# A nanobody on the helices of a bacterial alpha-amylase

The surface this nanobody covered was mostly helical, with hydrophobic side chains lying between acidic and basic ones and the tail of the chain along one edge. It belonged to a bacterial alpha-amylase.

Target sequence: MSGLSLRATDLLRTQVGKLPAEAREEARKVLDLESRIAYILRSFLARRINTTRIRVHGDYHLGQVLYTGHDFVIIDFEGEPTRTLYERRLKRLAMRDVAGMLRSFSYASQAALRSQEAAKLPGLQAWARFWVDSVSAVFLKSYLATAGNASWVPQNQDDLELQLTTMLLEKALYELRYELNLRPDWVRIPLRGILDLVVPA

Starting nanobody: QVQLVESGGGLVRTGGSLRLSCAASGSLFFRYAKKWYRQAPGLQREWIATIAGDGKVEYASSVEGRFTGSRENEETVYLYLNNLEPEDTAVYYCEVQNRWFGKSYWGQGTQVTVSS

Predicted complex (target, then binder):
């Protein structure tokens, strides 16, 4: 957690000057909020949430799920592209796969907007945010209902929120490092993801 | 796990001032708005101020201009009570609501008494 945060923000700091103007503003906000990022990660470690660790997908997102007309089937059970084989085989908290799916909704919404006319973008961003919030709520509600009292899900709502927020933050920091290295035009997606977690509207 | 502790209440003369604090311990508490309420004897609990996670403050009309809210740090907010009047006598409460799941957390309150 702390090592991943340090690597992502250090990389961002070295590249901020090369980013487009809009991304640069968001990047500086993330850098200004490093103390909040660290606080969330430390709070998770200190809480010692007691859940059973299970085998996880490690790269769970819409691109790994096949729609069957009624339900979704996971079609790829491999780790994230930039993670080592060793890291992909480690058992991890179940909320990590949930966080991966929620992050993929944000990516799907922004990918859909990249083909749209600039004049329409302000209204479309509002609809994209509504869509992401709505599908995320439905997905999370369905997941928790299906899991019930499963040992891998925190039963205390405060512990669940902390675990989920931490996993979302970890994933967004991983995305940030990935996009900075490979797809700089996409870095606003993880930047906004981080900002939403540390300074929610 | 989440705990809120109000402090800073006391006895003060009309026209006096007090600083209330709400110290909140908990995982993601800094992200949420902190709301101040008060309850005078025999009356309903009254909202008086909201200190948002970004530090913006809203006030009820009954206290605007006299009370000032501020964010001290990730865990603590203040409410400065100025030009106090006897009708400000109440127990003052701090509340945080978990937006994801709708659960409210309350402190035990701090008594403010304003004498003539």
């Amino acid at each position: 957690m702390s090592g991943l945060s340090l690597r992502a923000t250090d990389l961002l700091r070295t590249q901020v000057g090369k980013l487009p103007a809009e991304a640069r503003e968001e990047a500086r906000k993330v850098l200004d909020l490093e103390s909040r990022i660290a606080y969330i990660l430390r709070s998770f470690l200190a809480r010692r949430i007691n859940t059973t660790r299970i085998r996880v997908h490690g790269d769970y997102h819409l691109g790994q799920v096949l729609y069957t007309g009624h339900d979704f089937v996971i079609i790829d059970f491999e780790g994230e592209p930039t993670r080592t084989l060793y890291e992909r085989r480690l058992k991890r908290l179940a909320m990590r796969d949930v966080a991966g799916m929620l992050r993929s909704f944000s990516y799907a919404s922004q990918a859909a907007l990249r083909s749209q006319e600039a004049a329409k973008l302000p209204g479309l961003q509002a609809w994209a945010r509504f869509w992401v919030d709505s599908v995320s709520a439905v997905f999370l509600k369905s997941y928790l209902a299906t899991a019930g009292n499963a040992s891998w899900v925190p039963q205390n709502q405060d512990d669940l929120e902390l675990q989920l927020t931490t996993m979302l933050l970890e994933k967004a920091l991983y995305e940030l490092r990935y996009e900075l290295n490979l797809r700089p035009d996409w870095v606003r997606i993880p930047l906004r993801g981080i900002l939403d977690l540390v300074v929610p509207a | 796990q989440v705990q809120l502790v109000e402090s800073g209440g006391g006895l003060v003369r009309t026209g006096g001032s007090l600083r209330l604090s709400c110290a909140a311990s908990g995982s993601l508490f800094f992200r949420y708005a902190k709301k101040w309420y008060r309850q005078a004897p025999g009356l309903q609990r009254e909202w008086i101020a909201t200190i948002a996670g970004d530090g913006k403050v809203e006030y009820a009309s009954s206290v605007e201009g006299r009370f000032t809210g501020s964010r001290e740090n990730e865990e603590t907010v203040y409410l400065y009570l100025n030009n106090l009047e006897p009708e400000d006598t109440a127990v003052y409460y701090c509340e945080v609501q978990n937006r994801w799941f709708g659960k409210s957390y309350w402190g035990q309150g701090t008594q403010v008494t304003v004498s003539s």

The structures and binding effects here were model predictions, and experiments might tell a different story. Numbering runs sequentially along each chain. Mutated residues were always the binder's, and their contact partners the target's.

## 1. R31→K, Y32→N, G53→M

In CDR1, R31 formed a salt bridge with E161, hydrogen-bonded to T165 and the L197 backbone, and touched P200. Y32 also bonded to E161, while G53 in CDR2 grazed R36. Mutating all three was predicted to be damaging. The variant could not be placed reliably, so no single mutation could be blamed, and the starting design stayed.

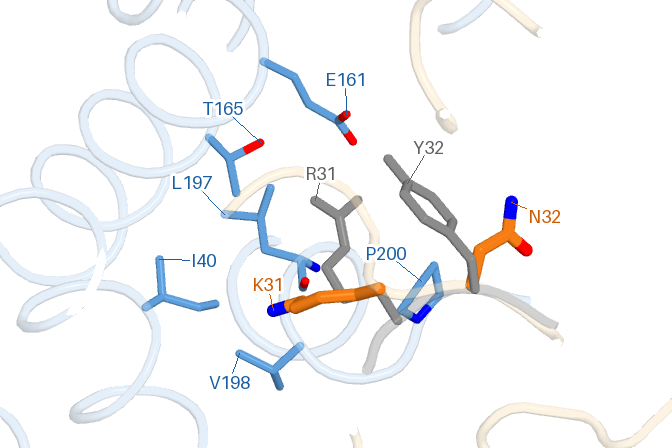
R31→K and Y32→N laid onto the earlier pose near E161 and T165, with old side chains gray, new ones orange and target residues blue. The close-ups each come from a single predicted structure, whose polar contacts are dashed; the discussion ignores those that don't recur across predictions.

## 2. S27→D

S27, in CDR1, rested against L162. The variant came out ahead in the prediction and became the best design so far. Aspartate formed a salt bridge with R47, a charge pairing that plausibly explained the gain, although binder K103 also picked up one with target D158.

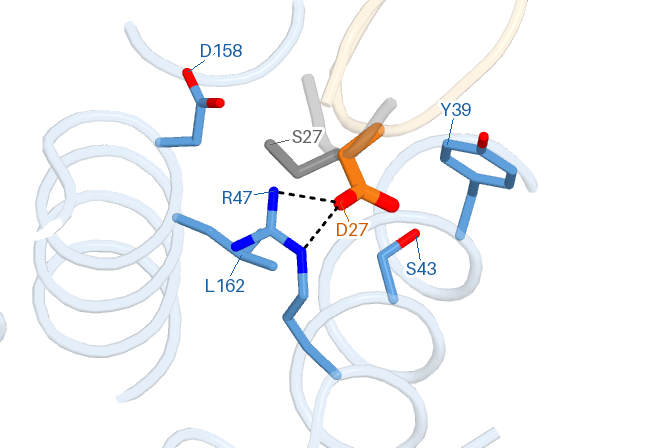
S27→D beside target R47 and L162.

## 3. F101→L

Over in CDR3, F101 lay against L140, L144, Q157, L160 and E161. Leucine was predicted to be advantageous and was carried forward. It touched only Q157 and L160, while binder F30 and R31 gained contacts with target V198 and A201. Perhaps the smaller side chain let the loops settle better.

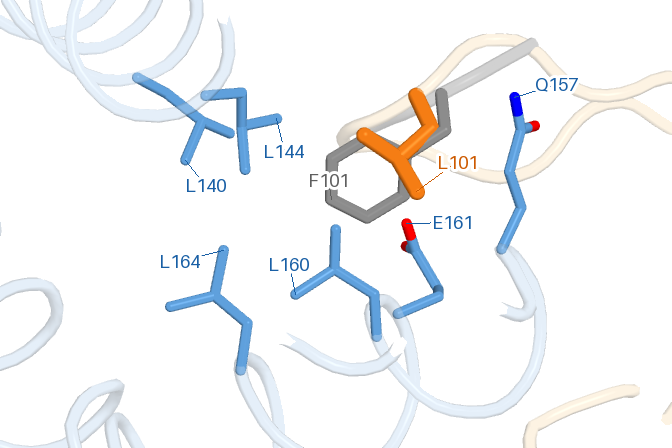
F101→L among target L140, L144, Q157 and L160.

## 4. L28→I, F30→T, R31→Y

Back in CDR1, L28 touched I40, E161, L162 and T165, and F30 covered R36, Y39, I40 and V198. R31 held E161 and the backbone of L197 and A201. The prediction put this variant ahead, making it the best design so far.

I28 kept L162 and T30 only skimmed Y39, while Y31 spread over R36, I40, V198 and P200. Tyrosine seemed to inherit the role of the ring at binder position 30, though the gain belonged to the three mutations together.

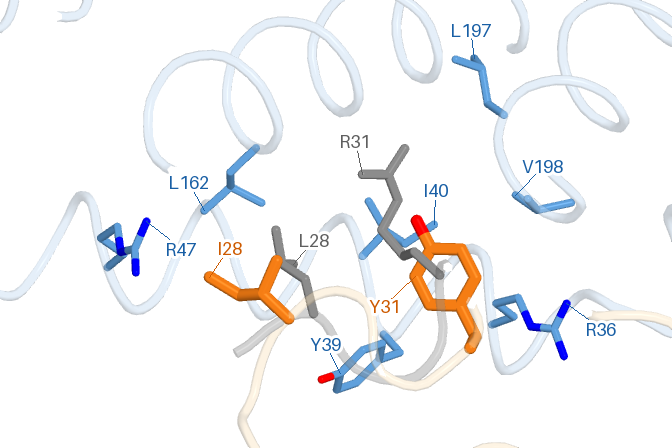
R31→Y and L28→I near target R36, I40 and L162, with the old binder laid onto the new pose.

## 5. D27→S, N98→G, W100→F

At this stage D27 hydrogen-bonded to Y39 through its backbone. In CDR3, N98 bonded to D158 and touched E161, while W100 bonded to E161 and T165 and lay against L164, L168 and L197. The combination was predicted to be tolerated, with no clear change, and was not kept.

S27 and G98 made little contact, but F100 occupied much the same leucine-rich patch. New backbone bonds from binder Q1 and V2 to target D158 may have offset any losses.

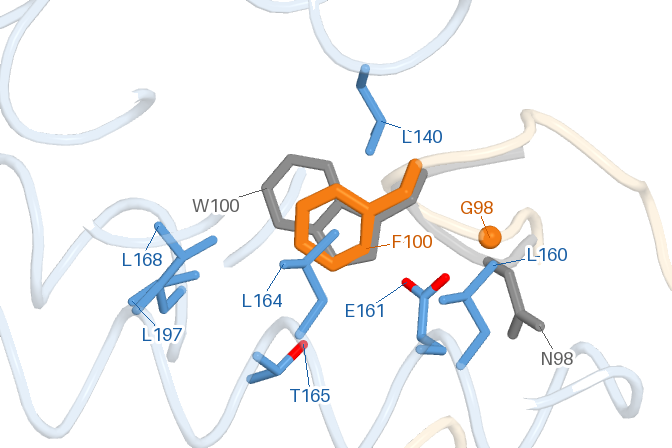
W100→F and N98→G near target E161, L164 and L168.

## 6. A33→R, G53→S, L101→N

A33, in CDR1, brushed P200 and A201, the G53 backbone bonded to R36, and L101 touched L144, Q157 and L160. This variant fell far behind in the prediction and was dropped. No dependable pose emerged. Crowding by arginine or the loss of leucine's hydrophobic surface could have contributed.

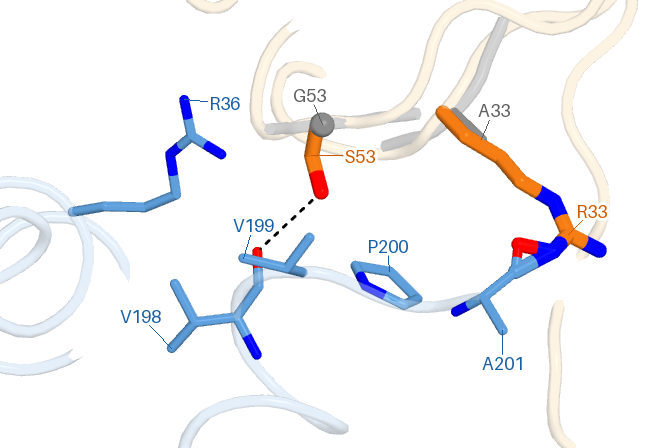
G53→S and A33→R near target R36, P200 and A201.

## 7. D54→Y

D54, in CDR2, sat against V199. Tyrosine was predicted to be severely damaging and was discarded. It kept V199 and reached K29 and L33, but binder G53 lost its backbone bond to R36. The ring may have displaced the loop, and it removed a negative charge near basic target residues.

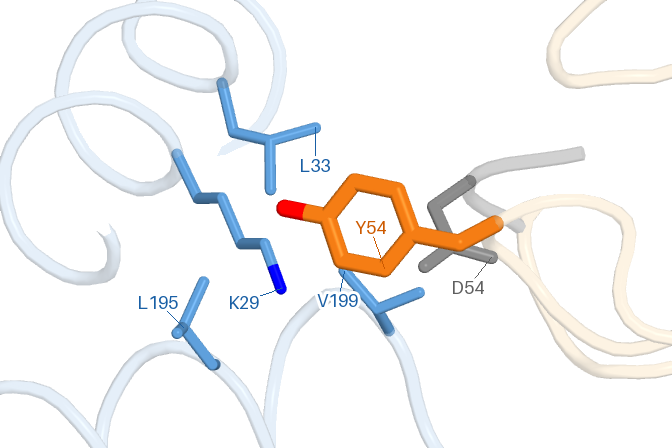
D54→Y beside target K29, L33 and V199.

## 8. Y31→A

Y31 lay across R36, I40, V198 and P200. With alanine, the design came out far behind in the prediction, so tyrosine stayed. The methyl group scarcely reached R36 and V198, and binder G53 and D54 lost their contacts with R36 and V199. The ring apparently both covered this patch and helped position CDR2.

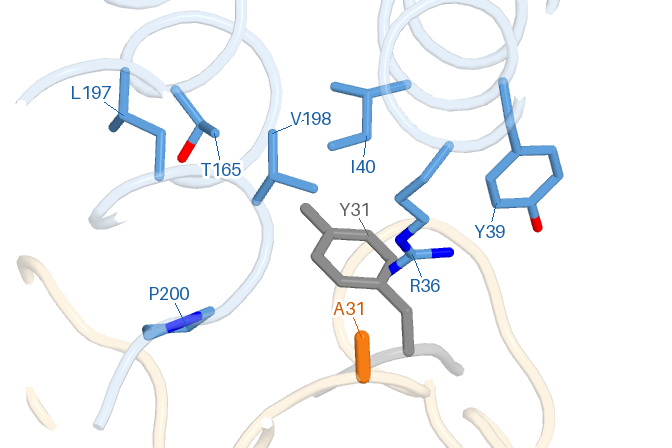
Y31→A facing target R36, I40, V198 and P200.

## 9. Y31→Q

The same tyrosine, on the same patch, next became glutamine. This was predicted to be damaging, though less so than alanine, and was not kept. Q31 touched R36 and Y39, but the same CDR2 contacts disappeared. A longer polar side chain probably replaced only part of the ring's surface.

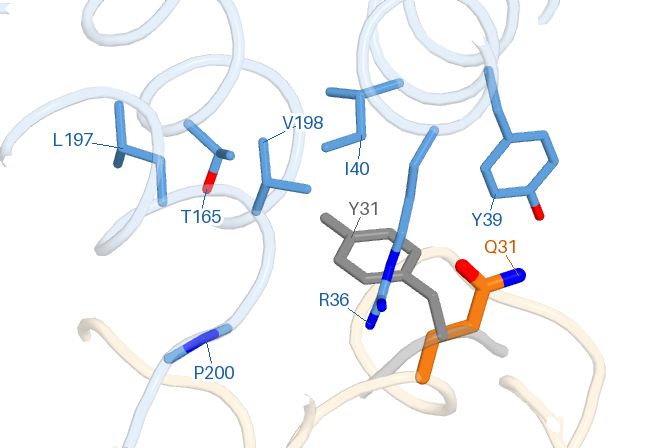
Y31→Q facing target R36, Y39 and I40.

## 10. Y32→V, A52→Y, W100→Q

Y32 bonded to E161 and touched P200, A52 in CDR2 had no consistent partner, and W100 lay on the leucine patch, bonded to E161 and T165. The prediction left this variant far behind the best design so far. With no trustworthy pose, the contacts could not explain why.

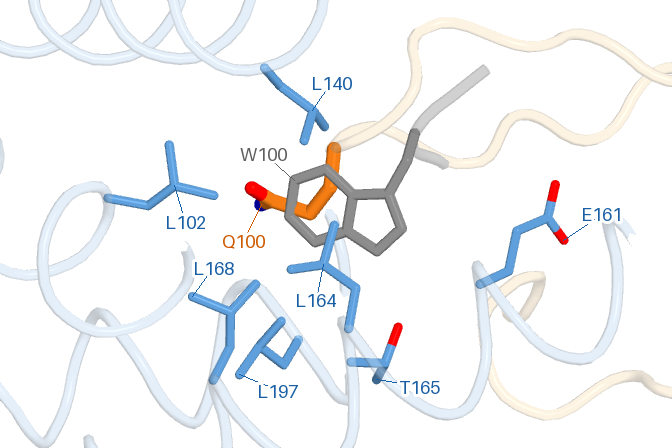
W100→Q near target E161, L164 and T165.

## 11. D54→W

D54, still against V199, was exchanged for tryptophan. The mutation was predicted to be highly damaging, and aspartate remained. W54 touched L33 and V199, but binder Y31 came away from target I40, V198 and P200. As with tyrosine here, a bulky ring seemed to gain contact at a neighbor's expense.

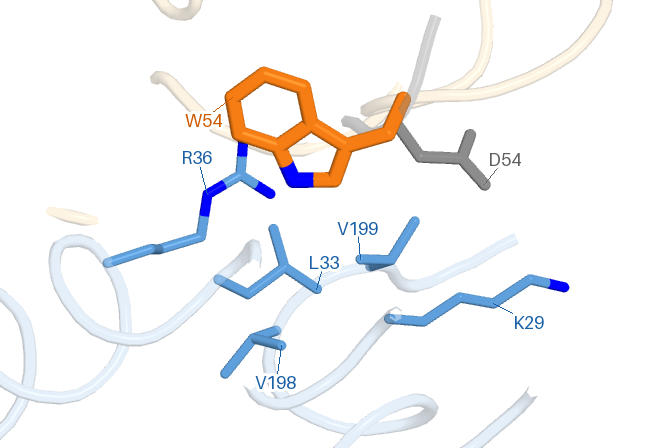
D54→W beside target K29, L33 and V199.

## 12. N98→L

N98 hydrogen-bonded to D158 and leaned on E161. Leucine came out ahead in the prediction and joined the best design so far. It kept the E161 contact and gave up the hydrogen bond. A nonpolar side chain may have suited the glutamate's carbon stem, but the contacts alone did not explain the gain.

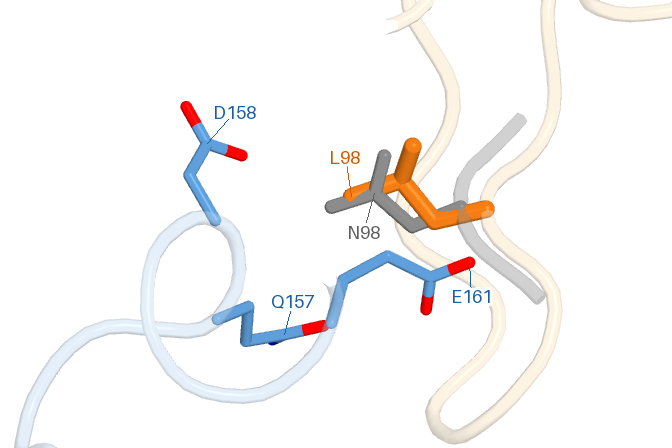
N98→L beside target D158 and E161.

## 13. Y105→R

Y105, in CDR3, hydrogen-bonded to D158. Arginine was predicted to be damaging and was not adopted. It made a salt bridge with D158 and a hydrogen bond to Q157. However, binder Y31 lost I40 and P200, and binder D54 lost a salt bridge it had by then formed with K29. Those distant losses probably outweighed the local gain.

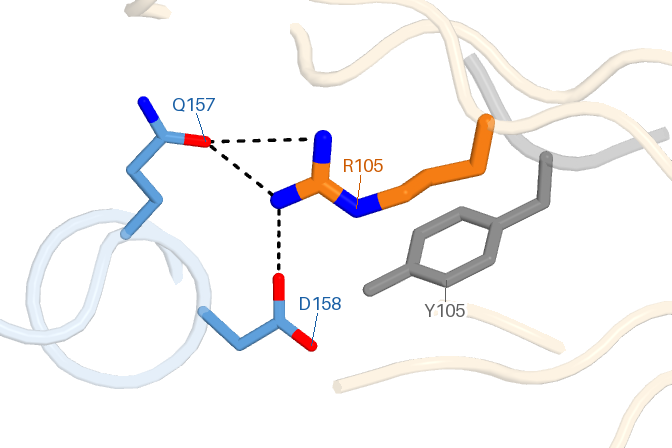
Y105→R beside target Q157 and D158.

## 14. Y31→R

Y31, now touching R36, Y39, I40 and P200, was returned to the original arginine. The reversion came out behind in the prediction and was dropped. R31 touched only V199, and CDR2 lost contacts with K29, R36 and V199. A flexible, positive side chain next to target R36 likely made a poor substitute for the ring.

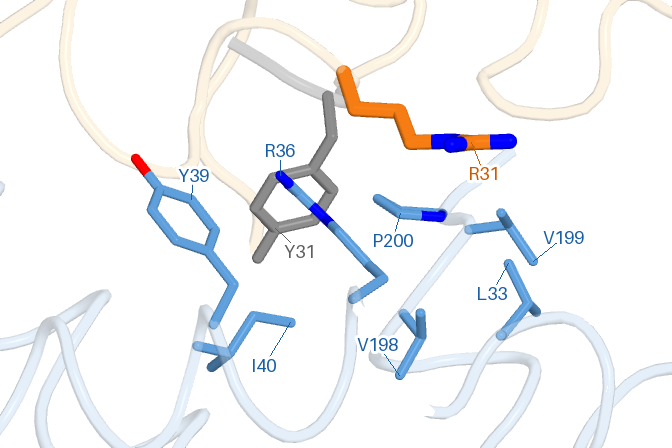
Y31→R near target R36, I40 and V199.

## 15. D27→V, Y32→F, R99→T

D27 held R47 and Y39, and Y32 bonded to E161 and touched P200. R99, in CDR3, made a backbone bond to E161 while sitting near the similarly charged R129. Together the mutations were predicted to be severely damaging, and none was kept. No reliable pose was found. Losing the carboxylate of D27 and the hydroxyl of Y32 may have mattered, but neither was isolated here.

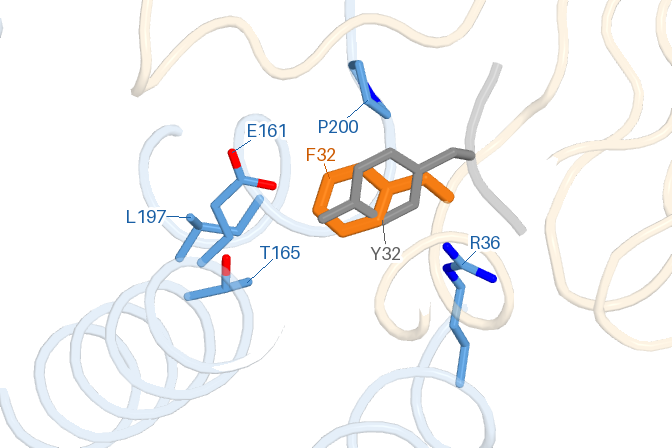
Y32→F near target E161 and P200.

## 16. W100→N

W100 lay against L102, L140, L164 and L168 and bonded to E161 and T165. Asparagine was predicted to be tolerated, coming out about level, so tryptophan stayed. N100 kept both bonds and the L164 contact, and added another bond to E161. These polar contacts may have compensated for the lost hydrophobic surface.

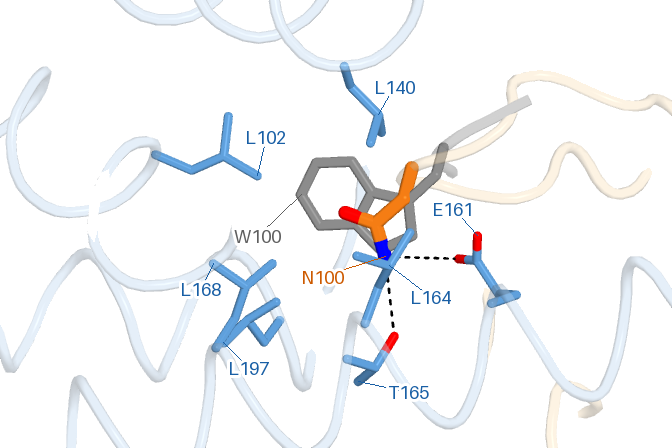
W100→N among target E161, L164, T165 and L168.

## What this target asked of a binder

The best design overall was variant 12, far ahead of the start in the prediction. It carried S27→D, L28→I, F30→T, R31→Y, N98→L and F101→L.

Final sequence: QVQLVESGGGLVRTGGSLRLSCAASGDIFTYYAKKWYRQAPGLQREWIATIAGDGKVEYASSVEGRFTGSRENEETVYLYLNNLEPEDTAVYYCEVQLRWLGKSYWGQGTQVTVSS

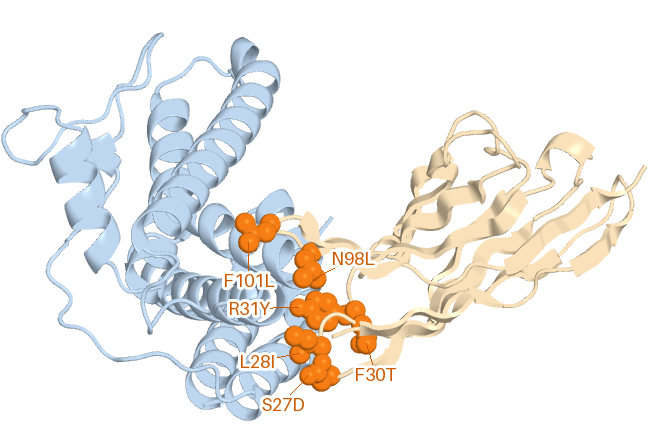
The final complex, with the target pale blue, the binder pale orange and side chains that differ from the start as orange spheres.

In CDR1, the predictions favored tyrosine at 31, over target R36, Y39, I40 and P200, and aspartate at 27, within reach of target R47. Binder Y32 bonded to target E161, and every variant that changed it fell behind, though always alongside other mutations. In CDR2, aspartate at 54, near target K29, was strongly preferred to large rings.

In CDR3, the predictions favored leucine at 98 and 101, against the target helix bearing Q157 and E161. Binder position 100 was more permissive, accepting either an aromatic ring or a hydrogen-bonding asparagine.

The changes to avoid were removing the ring at binder position 31, adding one at 54 and placing arginine at 105. Each was predicted to be damaging, and each cost contacts around binder positions 31, 53 or 54, even where new ones formed elsewhere.